# Mutating a minibinder against cytochrome c

The target is cytochrome c from Hyphomicrobiales.

Target sequence: MLPSDCLAQSSGTLSPSAQRGVVLARTYCARCHSIDKVSPSPITIAPAFRDLHKLYPLERLEEALAEGLVTGHPTMPEFRFAPDQIGDFLNFLKSLD

Starting minibinder: GPSQRERLFQYAAEPFGEEDAREFVDRFERHVDNIDDFSDTELESFVRMTAIFAKAAGDPNPKVALPNQ

Predicted structure:
Amino acid sequence: MLPSDCLAQSSGTLSPSAQRGVVLARTYCARCHSIDKVSPSPITIAPAFRDLHKLYPLERLEEALAEGLVTGHPTMPEFRFAPDQIGDFLNFLKSLD
Amino acid sequence: GPSQRERLFQYAAEPFGEEDAREFVDRFERHVDNIDDFSDTELESFVRMTAIFAKAAGDPNPKVALPNQ
Repeated sequence: MLPSDCLAQSSGTLSPSAQRGVVLARTYCARCHSIDKVSPSPITIAPAFRDLHKLYPLERLEEALAEGLVTGHPTMPEFRFAPDQIGDFLNFLKSLD
Repeated sequence: GPSQRERLFQYAAEPFGEEDAREFVDRFERHVDNIDDFSDTELESFVRMTAIFAKAAGDPNPKVALPNQ
């Protein structure tokens, strides 16, 4: 439960970094994964992003994203996350707490 | 061209190997209404995110990254 007096609560605005993370998640992930705080994933086997931090520390996800960038498929070069995009994506994930 | 099932297998075989990719595809098809409704990009993105989540969990096996089915 978020404190009622927190002005930075999700009621207003995500940080610029987290907003860029939302764009990445919507572009590449939202077809299969829930990327909001409440909806079920469109595909039941795809974990909701709000639950990922309960499965492992987000540091491990950062490492996995960095390693995965090297093996991007040739038909989807834009899917590769640059180091700053990994940070943006993680800031978005943290905003879902 | 290849069907969406064949495309998903092709994407999954790279990170998981052919045996695990077949199981991945079978699980995916059991959990969607129609795999033909997914674009190539959507299928590839799902495979890549699944592989990344499995690696983050410390288990490269896609069976762990999906519900037990």

Every structure and every effect on binding described here comes from computation, not from experiment.

## The binder's second and third helices

In terms of predicted binding, is V32I+R48K+I52D an improvement or a regression over the starting design?

Result: A large regression, and the variant has no reliable modelled placement. In the starting design, binder V32 touches target I43, binder R48 hydrogen-bonds to the backbone of target T71, and binder I52 rests against target A64 and L65. Burying an aspartate against that nonpolar patch is probably costly, though the mutations are not tested separately. The starting design remains the running best.

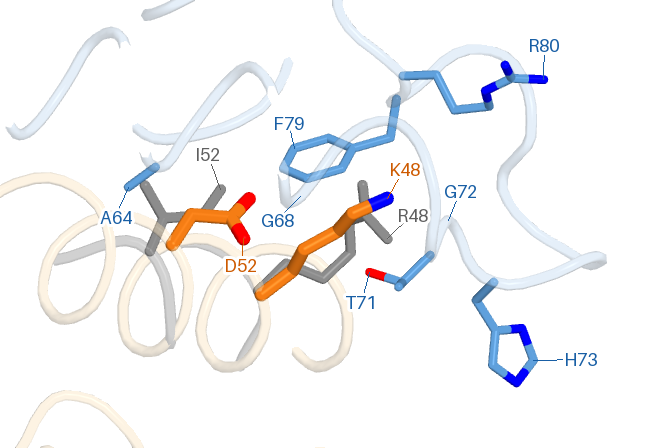
R48K and I52D, overlaid on the earlier pose near target A64, T71 and F79, with old side chains gray, new ones orange and target residues blue. Only one of the repeated predictions is pictured each time, with dashes for its possible hydrogen bonds; the discussion ignores those that don't recur across predictions.

Could you check whether F28Y+E42A+I52T is expected to bind better than the running best?

Result: No, it is predicted to be a far poorer binder, and its position on the target is uncertain. Binder F28 only grazes target I45 to begin with. E42A removes the charge that pairs with target R31, while I52T puts a smaller, polar side chain where target A64 and L65 had a hydrophobic partner. Either could contribute.

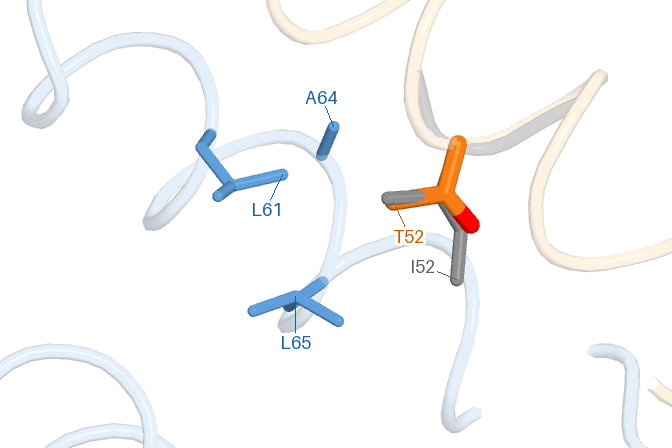
I52T, overlaid on the earlier pose beside target L61, A64 and L65.

Does E44Y+F46G+M49I damage predicted binding to the target?

Result: It does; binding suffers badly, and no dependable complex emerges. Binder E44 had hydrogen-bonded to target H73 and T75, binder F46 had covered target C32, I45 and A46, and binder M49 had reached target C29, F79 and F89. Glycine is a likely culprit, since it removes an entire ring and tends to destabilize helices.

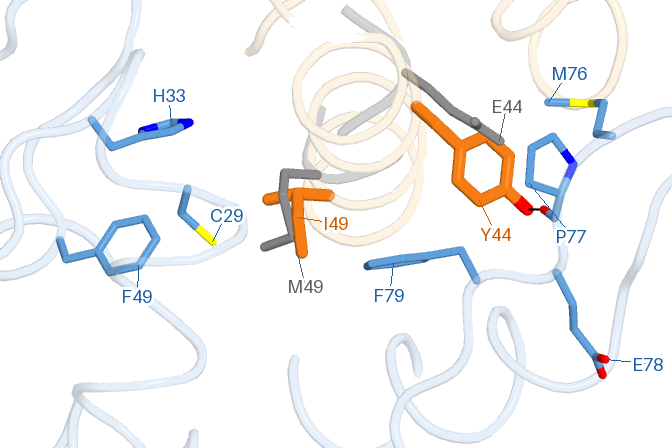
E44Y and M49I among target C29, H33, F49, M76 and F79.

Is F28L+H31Y+K55E a predicted gain or loss against the running best?

Result: A large loss, with no trustworthy binding geometry. Binder F28 and H31 originally lie by target I45, and binder K55 forms a salt bridge with target E67. Reversing that charge would bring two carboxylates together, a plausible reason for the decline.

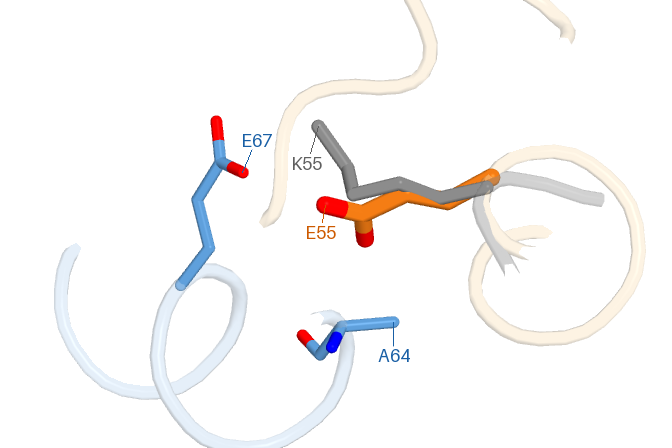
K55E, overlaid on the earlier pose next to target A64 and E67.

## The target's L52 pocket and H73–F79 loop

Would F38W+E42D+F53I make a better binder in the model?

Result: No, a much poorer one is predicted. Binder W38 keeps target R31 and I43 and adds C32, while binder D42 preserves the salt bridge to target R31. The main change is at binder position 53, where phenylalanine met target H33, P47, F49, L52 and L61, and isoleucine reaches only P47 and L52. Its β-branched shape may suit this pocket poorly. Elsewhere, binder M49 gains target H33 and binder V32 loses target I43.

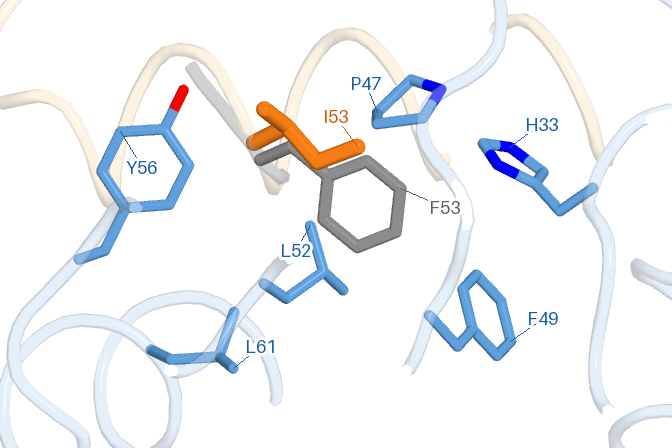
F53I in the pocket lined by target H33, P47, F49, L52, Y56 and L61.

Does H31G+E44F+K55H harm computed binding?

Result: It does, severely. Binder G31 gives up target I45 and merely brushes T44. Binder F44 lies against target H73, M76 and F79 without the glutamate's hydrogen bonds, and binder H55 replaces the salt bridge to target E67 with a hydrogen bond. A new backbone hydrogen bond from binder D37 to target R31 appears too. The lost charge pair and a glycine in helix 2 may outweigh these gains.

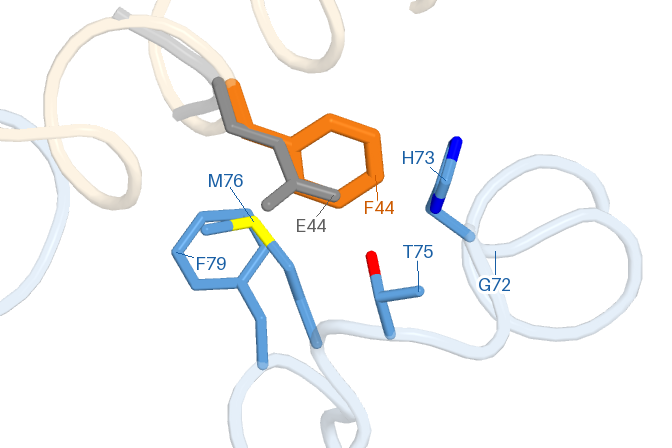
E44F beside target H73, T75, M76 and F79.

For predicted binding, is D37N+E44A+L66A a step forward or back?

Result: A long step back, and the model cannot place the variant with confidence. Binder D37 had only marginal contact with target R31. The alanines remove binder E44's hydrogen-bonding group and the bulk that binder L66 sets against target I45. Uncovering that isoleucine may matter, but the cause is unresolved.

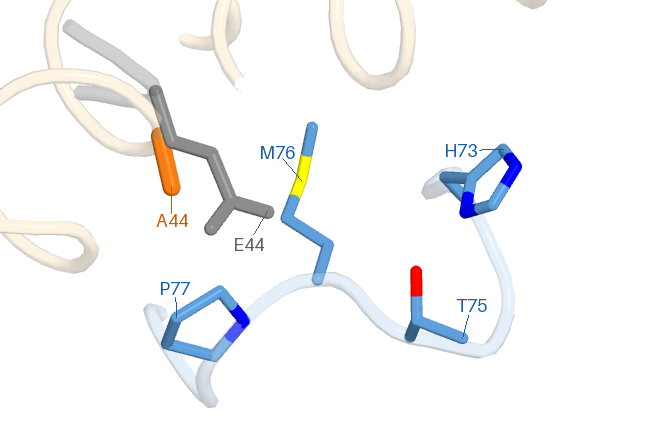
E44A near target H73, T75, M76 and P77.

Is E44T+R48A+F53W expected to outdo the running best?

Result: No, their predicted binding is on par, so the starting design stays. Binder T44 touches target M76 and P77, and binder A48 touches target L69 and F79. Both lose their predecessors' hydrogen bonds, which therefore seem dispensable in this combination.

Binder W53 keeps target F49, L52 and L61 and exchanges H33 and P47 for Y56. Binder Y11 and E14 gain contacts along target T71–M76, while binder S45, F46 and K55 lose target F79, I45 and A64, respectively. These changes may roughly cancel.

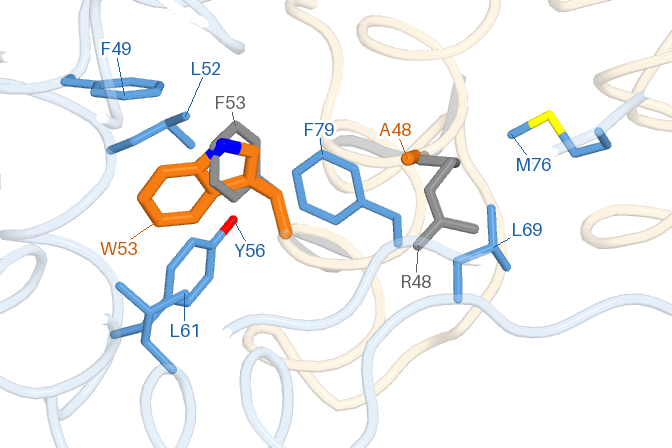
F53W and R48A with target F49, L52, Y56, L61, L69 and F79.

Does E44A+M49W+F53Y weaken predicted binding?

Result: It does, greatly, leaving no credible docked structure. Besides trimming binder E44, the variant puts a rigid indole where binder M49 fitted among target C29, F79 and F89. It also adds a hydroxyl to binder F53's ring in a largely nonpolar pocket. Crowding and a buried polar group are both possible explanations.

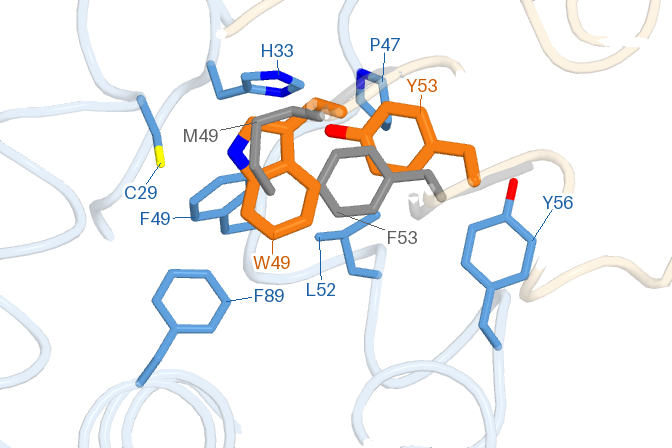
F53Y and M49W among target C29, H33, F49, L52, Y56 and F89.

In the model, is E44Q+R48A+F53L an improvement or a regression?

Result: A predicted improvement, and all three mutations enter the running best. Binder Q44 keeps target M76 and binder A48 keeps target F79, both without the original hydrogen bonds. Binder L53 meets only target L52 and Y56, and binder M49 loses target C29.

These reduced contacts do not explain the gain. Leucine and alanine both favor helices, and leucine may fit where β-branched isoleucine did not. Because the on-par variant also carries R48A, the difference between the two lies at binder positions 44 and 53.

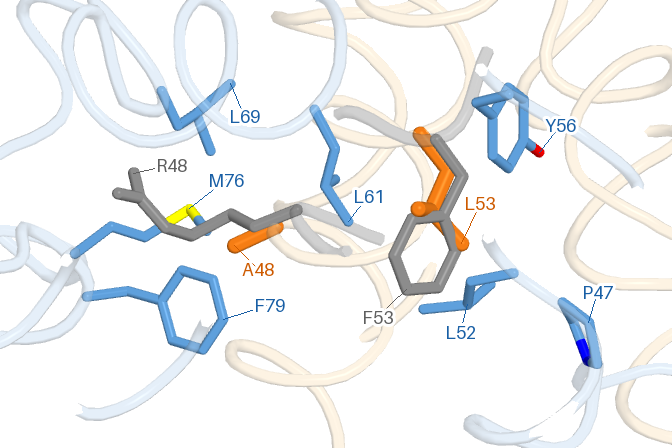
F53L and R48A near target L52, Y56, L61, L69 and F79.

## The binder's helices and surrounding loops

Can you tell whether E42S+L53N+L66V is likely to bind better than the running best?

Result: It is predicted to bind far more poorly, with no well-defined pose. Serine cannot keep binder E42's salt bridge to target R31. Asparagine makes the partner of target L52 and Y56 polar, and valine shortens binder L66's reach toward target I45. Any of these could hurt.

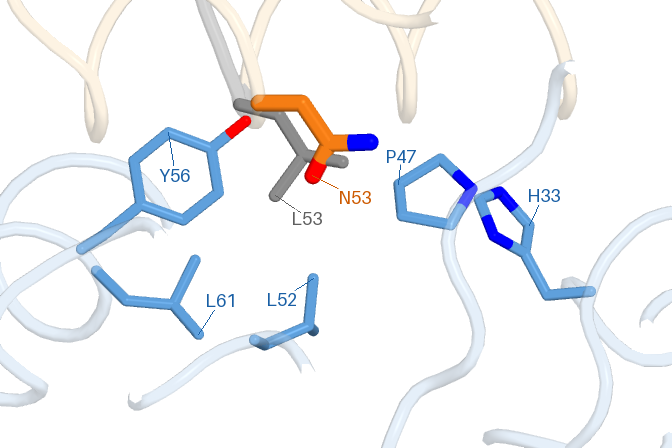
L53N, overlaid on the earlier pose near target P47, L52, Y56 and L61.

Is Y11F+Q44R+S45A detrimental to computed binding?

Result: It is; binding suffers heavily. Binder position 11 loses its faint contact with target T75. Binder Q44 had rested against target M76 and binder S45 against target Y28 and F79, whereas R44 and A45 only skim this surface. Looser packing is a reasonable explanation.

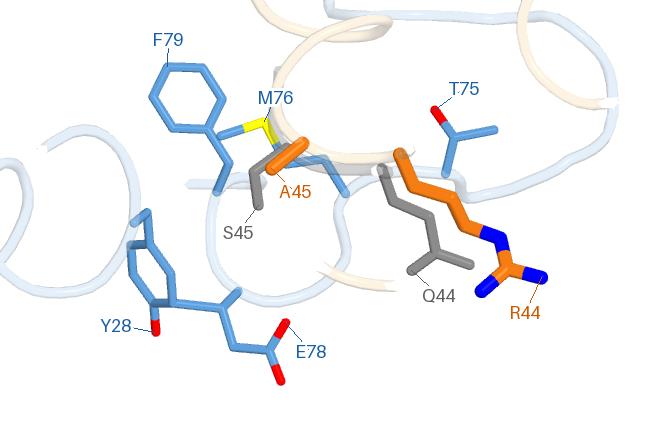
Q44R and S45A beside target Y28, T75, M76 and F79.

Does Y11R+H31Y+A48M move predicted binding up or down?

Result: Far down, although the mutated residues all make contact. Binder R11 reaches target M76, binder Y31 holds target I45 as histidine did, and binder M48 adds target L69 to F79. However, binder R27, S45 and I52 lose target I45, F79 and G68, respectively. The new side chains may shift the binder at their neighbors' expense.

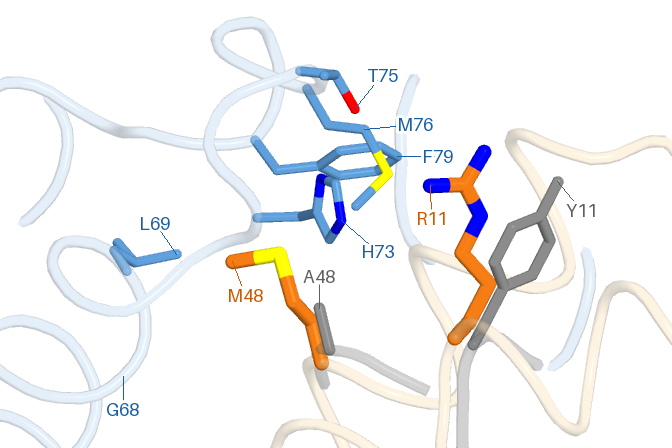
A48M and Y11R near target G68, L69, T75, M76 and F79.

## The target's R31, I45 and M76 surfaces

Is the F38R+Q44H+S45L version a better binder by prediction?

Result: No, it is expected to be much poorer. Binder H44 keeps target M76 and adds a hydrogen bond to the backbone of target P77. Binder L45 retains serine's partners, target Y28 and F79, and binder F28 gains target I43. But binder R38 has no lasting contact where phenylalanine lay against target R31, and repulsion between the arginines may be responsible.

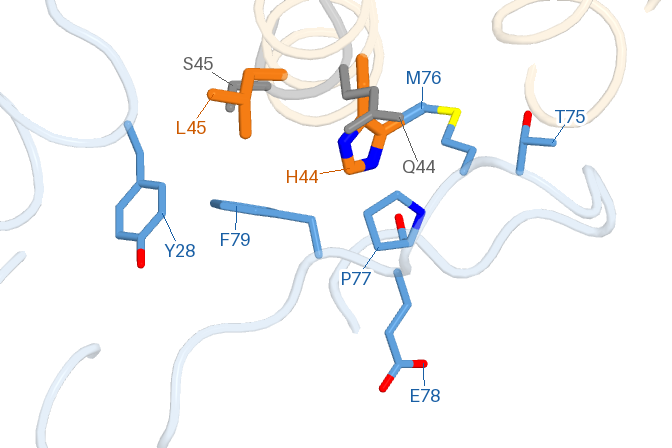
Q44H and S45L with target Y28, M76, P77 and F79.

Does Y11E+E14G+M49L impair modelled binding?

Result: It does; predicted binding declines, though not drastically. Binder position 11 stays peripheral, grazing target M76 instead of T75, and glycine removes binder E14's contact with target H73. Binder L49 meets target H33 and F49 just as methionine does in the running best. The lost H73 contact or a more flexible loop could account for the drop.

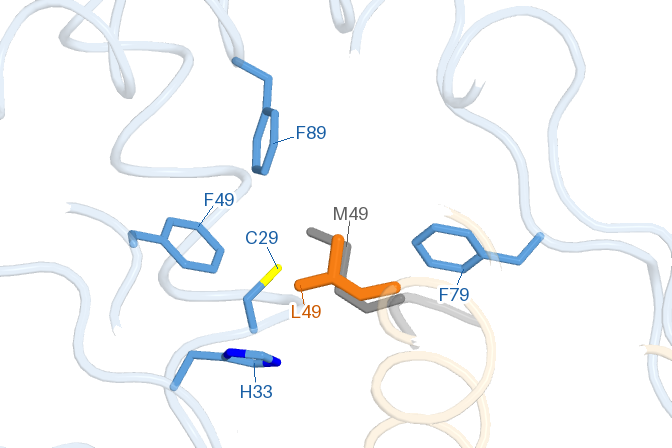
M49L among target C29, H33, F49, F79 and F89.

In terms of predicted binding, does V32A+E42D+P67N improve on the running best or regress?

Result: It is a large improvement, and all three mutations are kept. Binder P67 had simply rested against target I45 and P47. N67 retains those contacts, hydrogen-bonds to the backbone of target T44 and A46, and makes a backbone-to-backbone hydrogen bond with target I45. Unlike proline, asparagine offers both a backbone NH and a side-chain amide, which suit a loop with exposed peptide groups.

Binder A32 largely withdraws from target I43, and binder D42 touches target R31 without a salt bridge. Meanwhile binder F28, F38 and Q69 gain target I43, C32 and T44, respectively. The new hydrogen bonds are the likeliest source of the gain, though no variant isolates P67N.

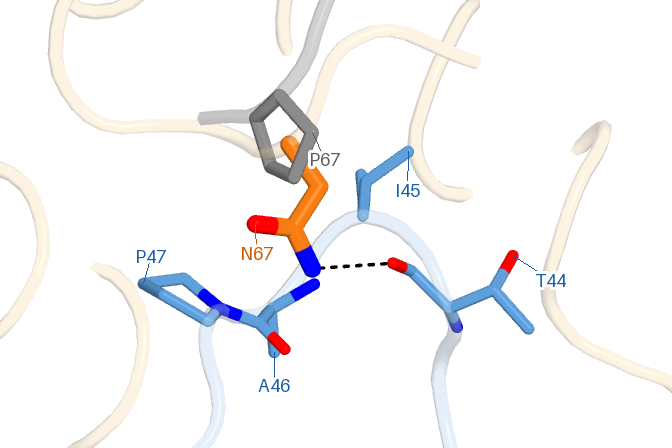
P67N alongside target T44, I45, A46 and P47.

## What the predictions favor

The best design overall carries V32A+E42D+E44Q+R48A+F53L+P67N. It is predicted to bind far better than the starting design, with a confidently modelled interface.

Final sequence: GPSQRERLFQYAAEPFGEEDAREFVDRFERHADNIDDFSDTDLQSFVAMTAILAKAAGDPNPKVALNNQ

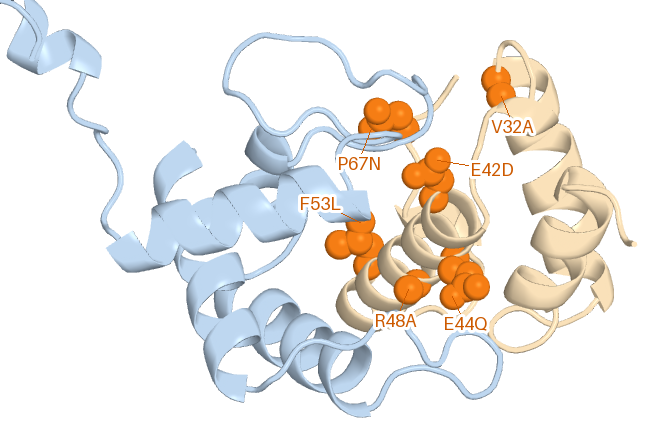
The whole final complex, with the target pale blue, the binder pale orange and side chains that differ from the start as orange spheres.

Since mutations always come in groups, preferences at single positions are inferences. Binder helix 3 carries the core, where the predictions favor hydrophobic side chains: F46 against target C32, H33, I45 and A46, M49 against target F49 and L65, I52 against target A64, L65, G68 and L69, and L53 against target L52 and Y56. Position 53 also accommodates phenylalanine or tryptophan.

Around this core, the favored binder residues are a neutral Q44 by target M76, small S45 and A48 by target F79, and a positive K55 opposite target E67. Target R31 is best served by the binder's aromatic F38 and an acidic residue at 42, although a salt bridge there is not essential. Target I45 is covered by binder H31 and L66, while binder N67 supplies hydrogen bonds to the surrounding backbone.

The predictions argue against polar residues at binder positions 52 and 53, glycine in the contact helices, and like charges facing target R31 or E67. They also warn against judging a mutation by its own new contacts, since its neighbors may lose theirs.